# Mutating a helical minibinder against Mb3439c

The target was Mb3439c, a helix-turn-helix transcriptional regulator from Mycobacterium bovis. The site covered a loop near its N-terminus, several helical segments and a short connecting loop, a surface that mixed charged and nonpolar side chains.

Target sequence: MTTRPATDRRKMPTGREEVAAAILQAATDLFAERGPAATSIRDIAARSKVNHGLVFRHFGTKDQLVGAVLDHLGTKLTRLLHSEAPADIIERALDRHGRVLARALLDGYPVGQLQQRFPNVAELLDAVRPRYDSDLGARLAVAHALALQFGWRLFAPMLRSATGIDELTGDELRLSVNDAVARILEPH

The starting design was an 85-residue minibinder with three helices.

Starting sequence: SEEDEARMERLKARARSLMKRLAKYLKKLVREGGDDNEDLDEEYNQLVDSYIQLVEVVKNEDPDADLDEIEEFVDRVQEYLDENE

Structure prediction before any mutation:
């Protein structure tokens, strides 16, 4: 295992120094590390080096901050998908967003009401709609495809073990899941 | 100005080159990092932010863009990669 001393690393090469951005970054990191329920506003204030009153001023309640983090992760994912970013970068962004989303849901946060933007779902719906005679049929197909993708992303170790497919490589499994998604999105 | 436009095109060319180098470095971090090393995860995700910002440089069509600020950012990414690759 290779480790790097934290004290020897240079400051990260970003261009952002605003208070709101610092708070959002700290919250995103902590929610990805330990989930929203295990993260207090005080933890976020300490990580971002601001007064916790400023957290409330910029983002309101913790519920509203959870929503802002999910929107932030979704925006990053959308920008990566619209760029020529390598697949490995996109896959890790999907994992990060999916883990924060799952933790917020399991902790009882009303994620569907808190997240204001679903641009990647909207784009998939637009691509699928022409294939279907009914709008509801297209929406159900997309919902089923997303459910399958989230199921594999979150539960792969259990699913592989329970069904006896541990012998598949990660690549073989991804190809199989992609094929299943494609079949779900086609009209029957 | 024509000089500003030429400078911006050179900055965009540098940004495109750095995107390739940074993507390679990010892959190296994952390959060599431990699964539970939070310090490496933090470095990785902050560099993904740098990658997104480089994309924004390449796509920038604002004729009044602050070229000194953009160059400072591009220089910081280059220096980071030169020292850590």
């Amino acid at each position: 295992m290779t480790t790097r001393p934290a004290t020897d690393r240079r400051k990260m090469p970003t261009g952002r120094e605003e208070v709101a951005a610092a708070i959002l970054q700290a919250a995103t990191d902590l929610f990805a590390e330990r989930g929203p329920a295990a993260t207090s506003i005080r933890d976020i204030a300490a990580r971002s080096k601001v007064n916790h009153g400023l957290v409330f001023r910029h983002f309101g309640t913790k519920d509203q901050l959870v929503g802002a983090v999910l929107d932030h992760l979704g925006t990053k994912l959308t920008r990566l998908l619209h760029s020529e970013a390598p697949a490995d970068i996109i896959e890790r962004a999907l994992d990060r967003h999916g883990r924060v989303l799952a933790r917020a849901l399991l902790d009882g946060y009303p994620v569907g009401q808190l997240q204001q933007r679903f641009p990647n779902v909207a784009e998939l719906l637009d691509a699928v709609r022409p294939r279907y005679d009914s709008d509801l049929g297209a929406r159900l197909a997309v919902a089923h495809a997303l459910a399958l993708q989230f199921g594999w992303r979150l539960f792969a170790p259990m699913l592989r073990s329970a069904t006896g497919i541990d012998e598949l490589t990660g690549d073989e499994l991804r190809l199989s899941v992609n094929d299943a998604v494609a079949r779900i999105l086609e009209p029957h | 100005s024509e000089e500003d436009e030429a400078r911006m095109e050179r900055l965009k060319a540098r940004a495109r080159s750095l995107m390739k180098r940074l993507a390679k470095y990010l892959k190296k971090l994952v390959r060599e990092g431990g699964d539970d090393n939070e310090d490496l995860d933090e470095e990785y995700n902050q560099l993904v932010d740098s990658y997104i910002q480089l994309v924004e440089v390449v796509k920038n069509e604002d004729p009044d863009a602050d070229l000194d600020e953009i160059e400072e950012f591009v220089d910081r990414v280059q220096e980071y990669l030169d020292e850590n690759e």

All structures and outcomes here were computed with a structural model, so they are plausible predictions that no measurement has confirmed. Each round was compared with the template, meaning the best design up to that point. Mutations always refer to the binder, and target residues are identified as such.

## Round 1

Ala23Glu + Glu42Arg + Ile52Val increased predicted affinity, and this variant became the template. On helix 2, Glu42 had sat near the like charge of target Asp29. Arg42 rested against that aspartate and formed a salt bridge with target Glu33, although it also approached target Arg47.

Glu23, on helix 1, touched target Pro86 as the alanine had. Val52, on helix 2, kept target Arg79 and Leu80 but no longer reached Lys76. Turning repulsion into attraction at 42 was the likeliest benefit, though the three mutations were not separated.

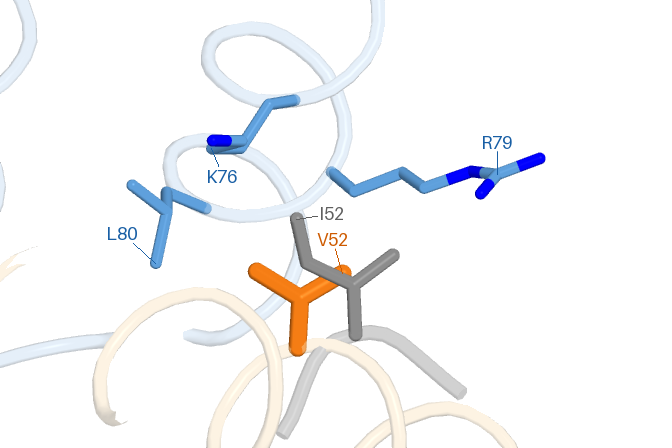
Ile52Val beside target Lys76, Arg79 and Leu80, with the old side chain in gray, the new one in orange and target residues in blue. In every panel, a dashed line is a polar contact in that particular model; some don't hold up in repeat predictions, and the text doesn't count them.

## Round 2

Glu38Tyr + Arg42Lys + Tyr44Asp was expected to be a much weaker binder and was dropped. In the template, these helix 2 positions faced target Glu33 (Glu38), Asp29 and Glu33 (Arg42), and Arg92 (Tyr44). The variant could not be placed reliably on the target, so its contacts offered no explanation. Losing the broad ring of Tyr44 was one possible cause.

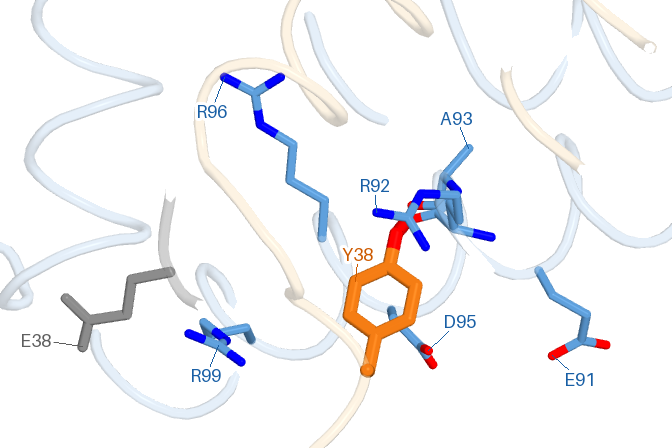
Glu38Tyr with target Glu91, Arg92, Asp95, Arg96 and Arg99, the old binder laid onto the new pose.

## Round 3

With Arg42Gln alone, predicted affinity decreased. The neutral glutamine only grazed target Asp29 and Glu33, and the salt bridge was gone. The binder shifted, pairing its Asp39 with target Arg4 while its Val48 left target Leu80. This single change suggested that the acidic patch rewarded the charge and reach of arginine, which stayed in the template.

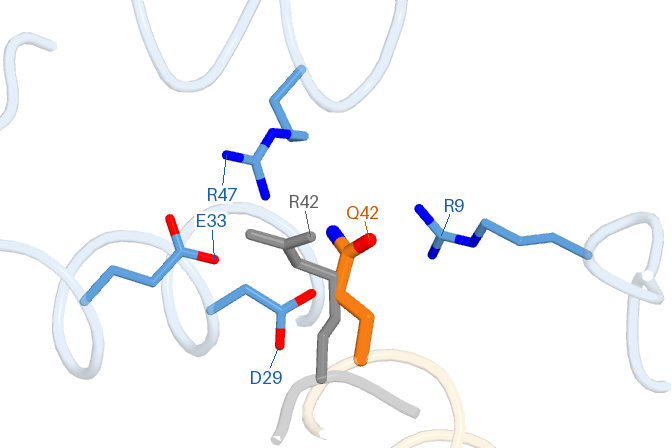
Arg42Gln among target Arg9, Asp29, Glu33 and Arg47.

## Round 4

Gln46Leu left predicted affinity about the same and was not kept. Gln46, on helix 2, had only skimmed the target, whereas leucine settled against target Met12 and Gln25. Elsewhere, binder Glu32 gained a salt bridge to target Arg4, and binder Val48 lost target Leu80. Extra nonpolar contact at 46 apparently brought no net benefit.

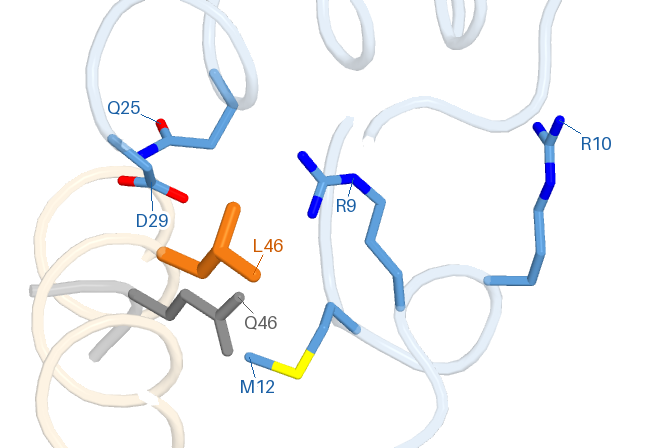
Gln46Leu near target Met12, Gln25 and Asp29.

## Round 5

Glu38Lys + Arg42Asn + Val55Thr was expected to bind about as well as the template, which was retained. Lys38 lay against target Glu33, replacing a like-charge pairing, but came near target Arg103. Asn42 traded the salt bridge for hydrogen bonds to target Glu33 and Arg96. Further along helix 2, Thr55 touched target Ser83 as valine had.

Unlike in round 3, losing Arg42 carried no net cost. The new hydrogen bonds, or the positive charge at 38, may have compensated.

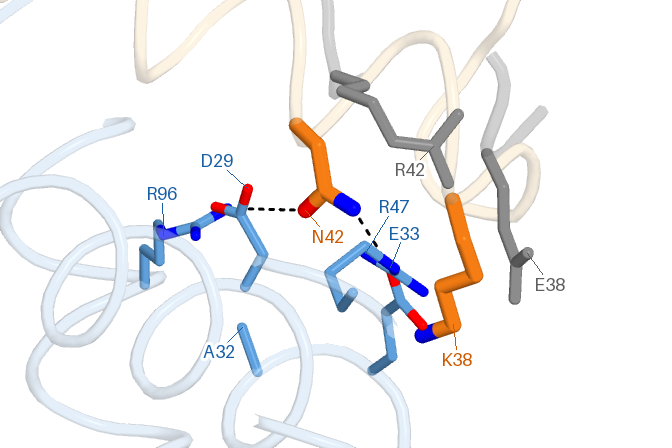
Arg42Asn and Glu38Lys with target Asp29, Glu33, Arg47 and Arg96.

## Round 6

Predicted affinity decreased sharply with Val48Asn + Lys59Glu + Glu61Asp, and the template stood. Val48, in the middle of helix 2, had rested on target Leu80, while asparagine made only glancing contact there. Glu59 lost the lysine's hydrogen bond to the backbone of target His82. Loop residue 61 had no lasting contact in either form.

The binder also moved, separating its Val30 from target Arg92. A polar amide facing nonpolar side chains may have been costly, as may the lost hydrogen bond.

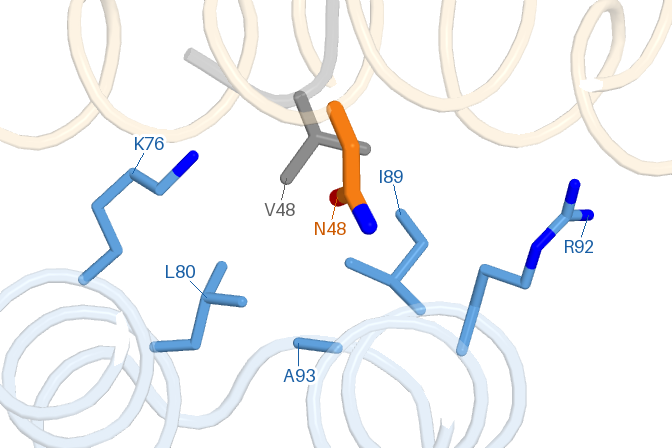
Val48Asn with target Leu80, Ile89, Arg92 and Ala93.

## Round 7

Ser17Arg + Glu38Pro + Arg76Lys made little difference to predicted affinity and was set aside. Position 17 on helix 1 did not engage the target before or after. Pro38 removed the negative charge near target Glu33 but made no contact of its own. On helix 3, Lys76 leaned on target Pro13, whereas arginine had only brushed target Lys11. Proline was perhaps tolerated because 38 lay near the start of helix 2, where it disturbs backbone hydrogen bonding least.

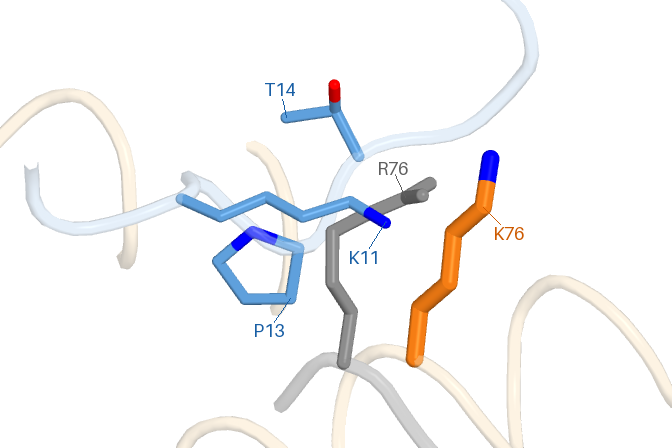
Arg76Lys beside target Lys11, Pro13 and Thr14.

## Round 8

Asp41Tyr + Val48Thr + Asp49Glu was expected to be a weaker binder and was discarded. Two salt bridges from helix 2 disappeared: Asp41 to target Arg92, and Asp49 to target Lys76. Tyr41 instead hydrogen-bonded to target Arg96, and Glu49 touched target Thr14. Thr48 exchanged the valine's contact with target Leu80 for a hydrogen bond to target Lys76. The new interactions seemingly did not repay the lost charge pairing and nonpolar contact.

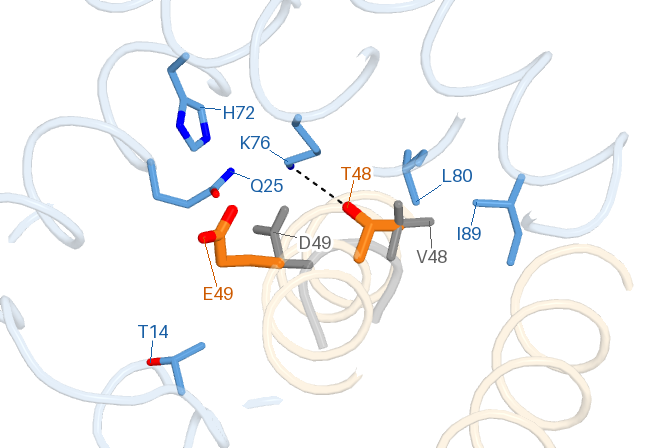
Asp49Glu and Val48Thr with target Thr14, Lys76 and Leu80.

## Round 9

Glu38Lys + Asn45Tyr + Val48Trp brought a large decrease in predicted affinity, so the template was unchanged. Lys38 found no stable partner. On helix 2, Tyr45 kept the asparagine's contact with target Arg96 and added hydrogen bonds to target Arg92. Trp48 spread across target Lys76, Leu80 and Ala93.

Despite these additions, binder Val30 lost target Arg92, and binder Lys59 lost the backbone of target His82. Two bulky rings in the middle of the helix may have kept the surrounding interface from seating properly.

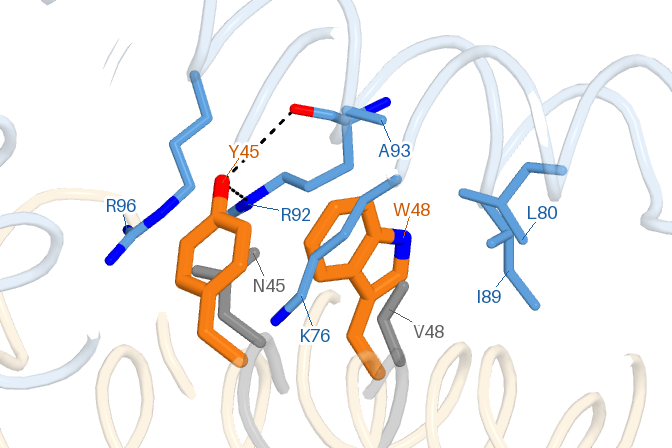
Val48Trp and Asn45Tyr with target Lys76, Leu80, Arg92, Ala93 and Arg96.

## Round 10

The variant Lys27Thr + Val52Gln + Lys59Tyr was expected to be a far weaker binder and went no further. On helix 1, Thr27 gave up the lysine's faint contact with target Asp88. Gln52 stayed on target Leu80 but swapped Arg79 for Lys76. Tyr59 lay against target Ser83 without the hydrogen bond to His82.

The binder shifted, and its Val30 again left target Arg92. Both this round and round 6 removed Lys59, which hinted at a role for it without isolating one.

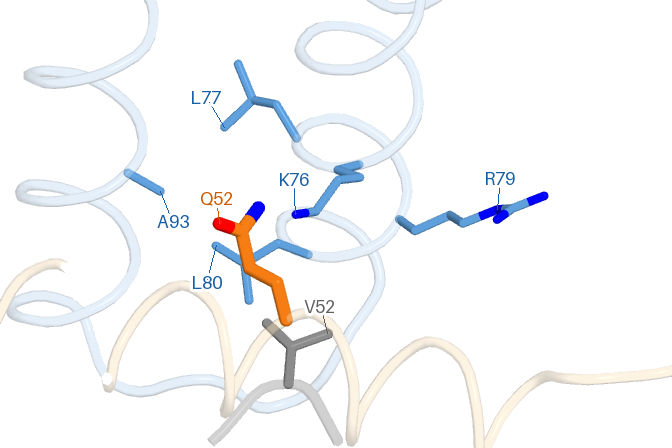
Val52Gln beside target Lys76, Arg79 and Leu80.

## Round 11

Predicted affinity held roughly steady with Glu23Phe + Glu38Lys + Asn45Trp, which was not adopted. Phe23 reached target Ile89 as well as Pro86, and Lys38 met target Glu33. Trp45 covered target Arg92 and Ala93 in addition to Arg96. As the binder repositioned, however, its Leu26 lost target Ile89 and its Tyr51 lost target Leu80. The larger side chains appeared to redistribute the packing without improving it.

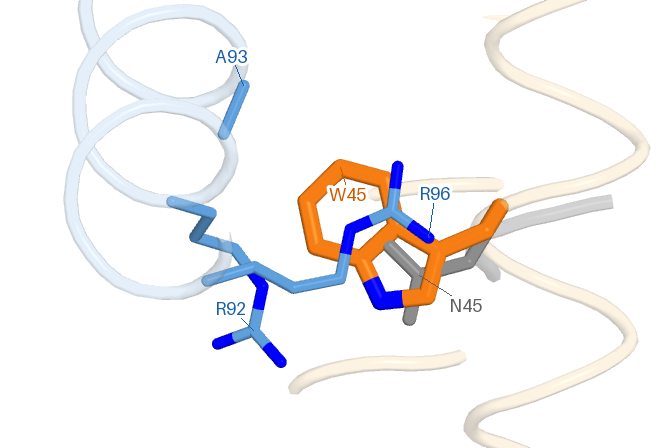
Asn45Trp with target Arg92, Ala93 and Arg96.

## Round 12

Ala13Lys + Glu38Lys + Val48Asn greatly decreased predicted affinity and was dropped. Position 13 on helix 1 remained out of contact, and Lys38 touched target Glu33. Asn48 again lost the valine's packing, only skirting target Lys76, Leu80 and Ile89.

Because Lys38 had been tolerated in rounds 5 and 11, and Asn48 had now appeared in two large losses, asparagine was the main suspect. An indirect effect of Lys13 could not be excluded.

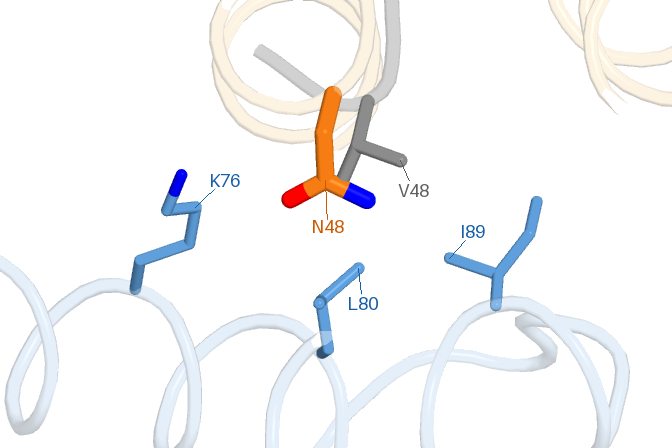
Val48Asn near target Lys76, Leu80 and Ile89.

## Round 13

For Asn45Phe + Asp49Trp + Asn84Glu, predicted affinity was essentially unchanged, and so was the template. Phe45 extended over target Arg92, Ala93 and Arg96. Trp49 lay against target Lys76 in place of the salt bridge, and Glu84 on helix 3 lost a marginal contact with target Arg4.

The binder moved, breaking the links from its Asp41 to target Arg92 and its Tyr51 to target Leu80. With rings at 45 now tolerated twice, Trp48 looked the likelier problem in round 9.

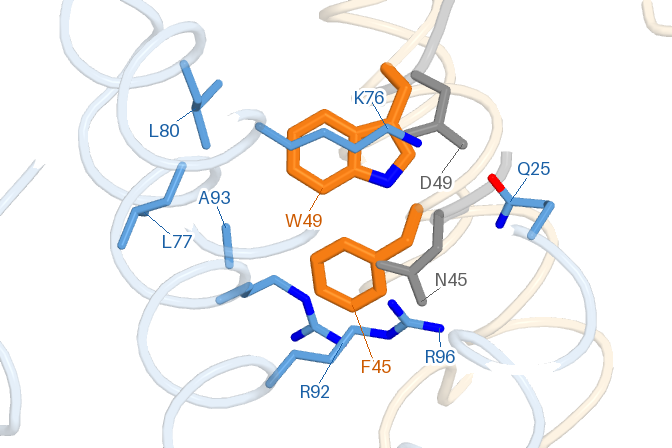
Asn45Phe and Asp49Trp with target Lys76, Arg92, Ala93 and Arg96.

## Round 14

Lys27Asn + Val55Gln + Arg76Glu was expected to be a weaker binder and was not carried forward. Asn27, like lysine, hardly reached target Asp88. Gln55 kept target Ser83 and added a hydrogen bond to the backbone of target Glu84, while Glu76 rested on target Pro13.

These local contacts did not explain the decline. It may have reflected losses elsewhere, since binder Asp41 and Tyr51 parted from target Arg92 and Leu80, but round 13 had absorbed the same losses.

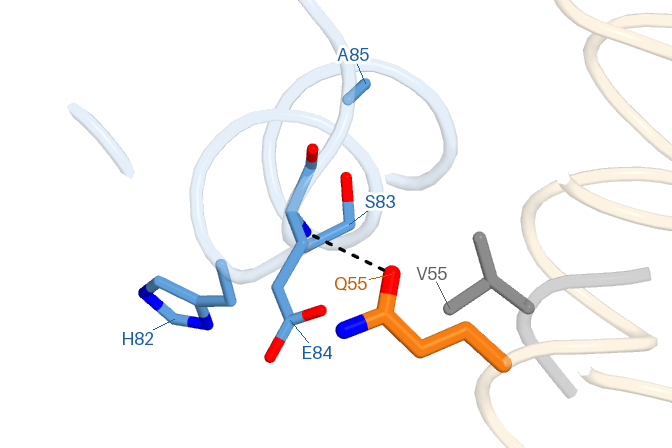
Val55Gln beside target His82, Ser83, Glu84 and Ala85.

## Round 15

Lys27Arg + Glu38Leu + Asp49Ser was expected to be a stronger binder and became the template. Where lysine had made only faint contact, Arg27 formed a salt bridge with target Asp88 and lay against target Pro86. Leu38 touched target Glu33 without the glutamate's repulsion. Ser49 held target Lys76 through a hydrogen bond instead of a salt bridge.

The gain came even though binder Val48 slipped off target Leu80. Better charge matching at 27 and 38 was a reasonable explanation, but no mutation was tested alone.

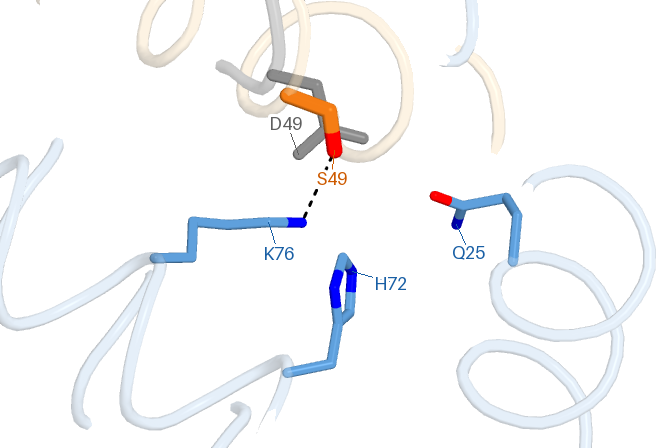
Asp49Ser with target Gln25, His72 and Lys76.

## Round 16

After Ser50Phe + Glu56Asp + Glu69Trp, predicted affinity decreased steeply, and the round 15 template was kept. On helix 2, Ser50 had lightly touched target Pro13, whereas phenylalanine made no lasting contact. The shorter Asp56 kept the salt bridge to target Arg79 but lost the packing against it. On helix 3, Trp69 gave up a salt bridge with target Arg16 and touched target Arg9.

The binder shifted, and its Arg27, Phe73 and Tyr80 lost target Pro86, Pro13 and Met12, respectively. Added bulk near the target's N-terminal loop may have disturbed the fit.

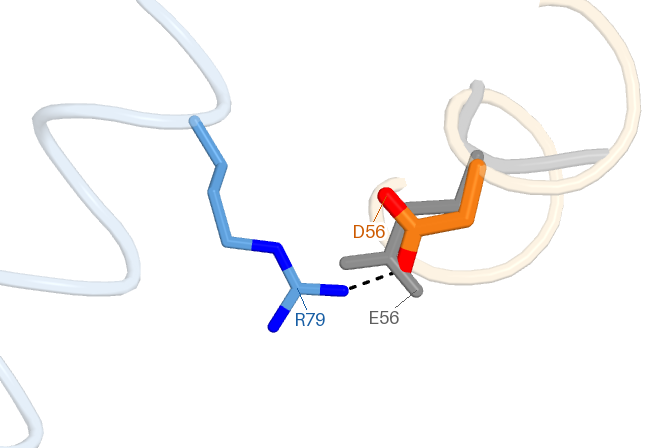
Glu56Asp beside target Arg79, the old binder laid onto the new pose.

## Round 17

Gly34Ala slightly increased predicted affinity and joined the template. This residue, in the loop between helices 1 and 2, only grazed target Arg92 in either form. Elsewhere, binder Glu43 gained a salt bridge with target Arg4, and binder Gln46 a hydrogen bond to target Asp29. The benefit was probably indirect, perhaps because alanine made the loop less flexible.

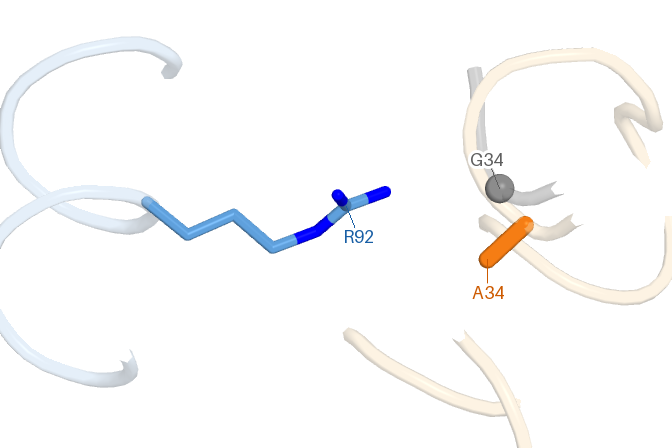
Gly34Ala near target Arg92.

## Round 18

Asp39Glu + Phe73Leu + Arg76Lys produced no appreciable change in predicted affinity and was not kept. Glu39, on helix 2, lost faint contacts with target Thr3 and Arg4. On helix 3, Phe73 and Arg76 had both engaged target Pro13 and Thr14, and neither replacement did. The binder shifted, and the two interactions gained in round 17 vanished. The contacts did not explain why this cost so little.

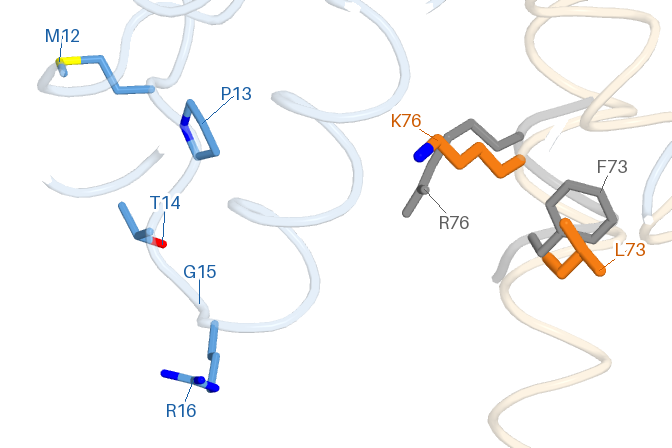
Arg76Lys and Phe73Leu beside the target loop from Met12 to Arg16.

## The resulting design

The best design was the round 17 template, carrying Ala23Glu + Lys27Arg + Gly34Ala + Glu38Leu + Glu42Arg + Asp49Ser + Ile52Val. It was expected to be a much stronger binder than the starting design, and its interface was modelled with confidence.

Final sequence: SEEDEARMERLKARARSLMKRLEKYLRKLVREGADDNLDLDREYNQLVSSYVQLVEVVKNEDPDADLDEIEEFVDRVQEYLDENE

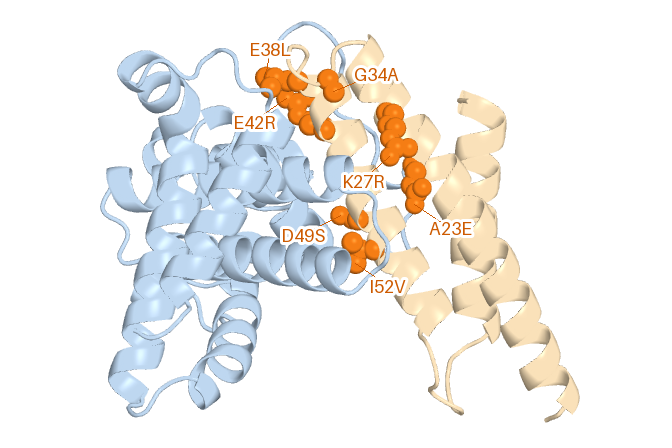
The whole final complex, with the target in pale blue, the binder in pale orange and side chains that differ from the start as orange spheres.

## What the target wants from a binder

The predictions favored an interface carried by helix 2, with charges matched to each patch of the target. Near target Asp29 and Glu33, that meant arginine at binder position 42, which outperformed glutamine directly, and a non-acidic residue such as leucine at 38. Binder Asp41 paired with target Arg92 and Arg96, binder Glu56 with target Arg79, and binder Arg27 with target Asp88. A serine at 49 sufficed for target Lys76, and alanine was slightly preferred to glycine at loop position 34.

In the favored design, binder Tyr51 and Val52 covered target Leu80, Leu26 met target Ile89, and Tyr44 lay against target Arg92. Binder Leu47, Ser50 and helix 3 gathered around target Pro13, although positions 73 and 76 tolerated change.

The predictions favored keeping a small nonpolar valine at 48, even though its direct contact came and went: every variant with a polar or bulky replacement fared worse. They also disfavored variants that removed Tyr44 or Lys59, or placed large rings at 50 and 69, though all these warnings rested on combined mutations. Added hydrophobic surface at 45 or 46 brought more contact but no gain in predicted affinity.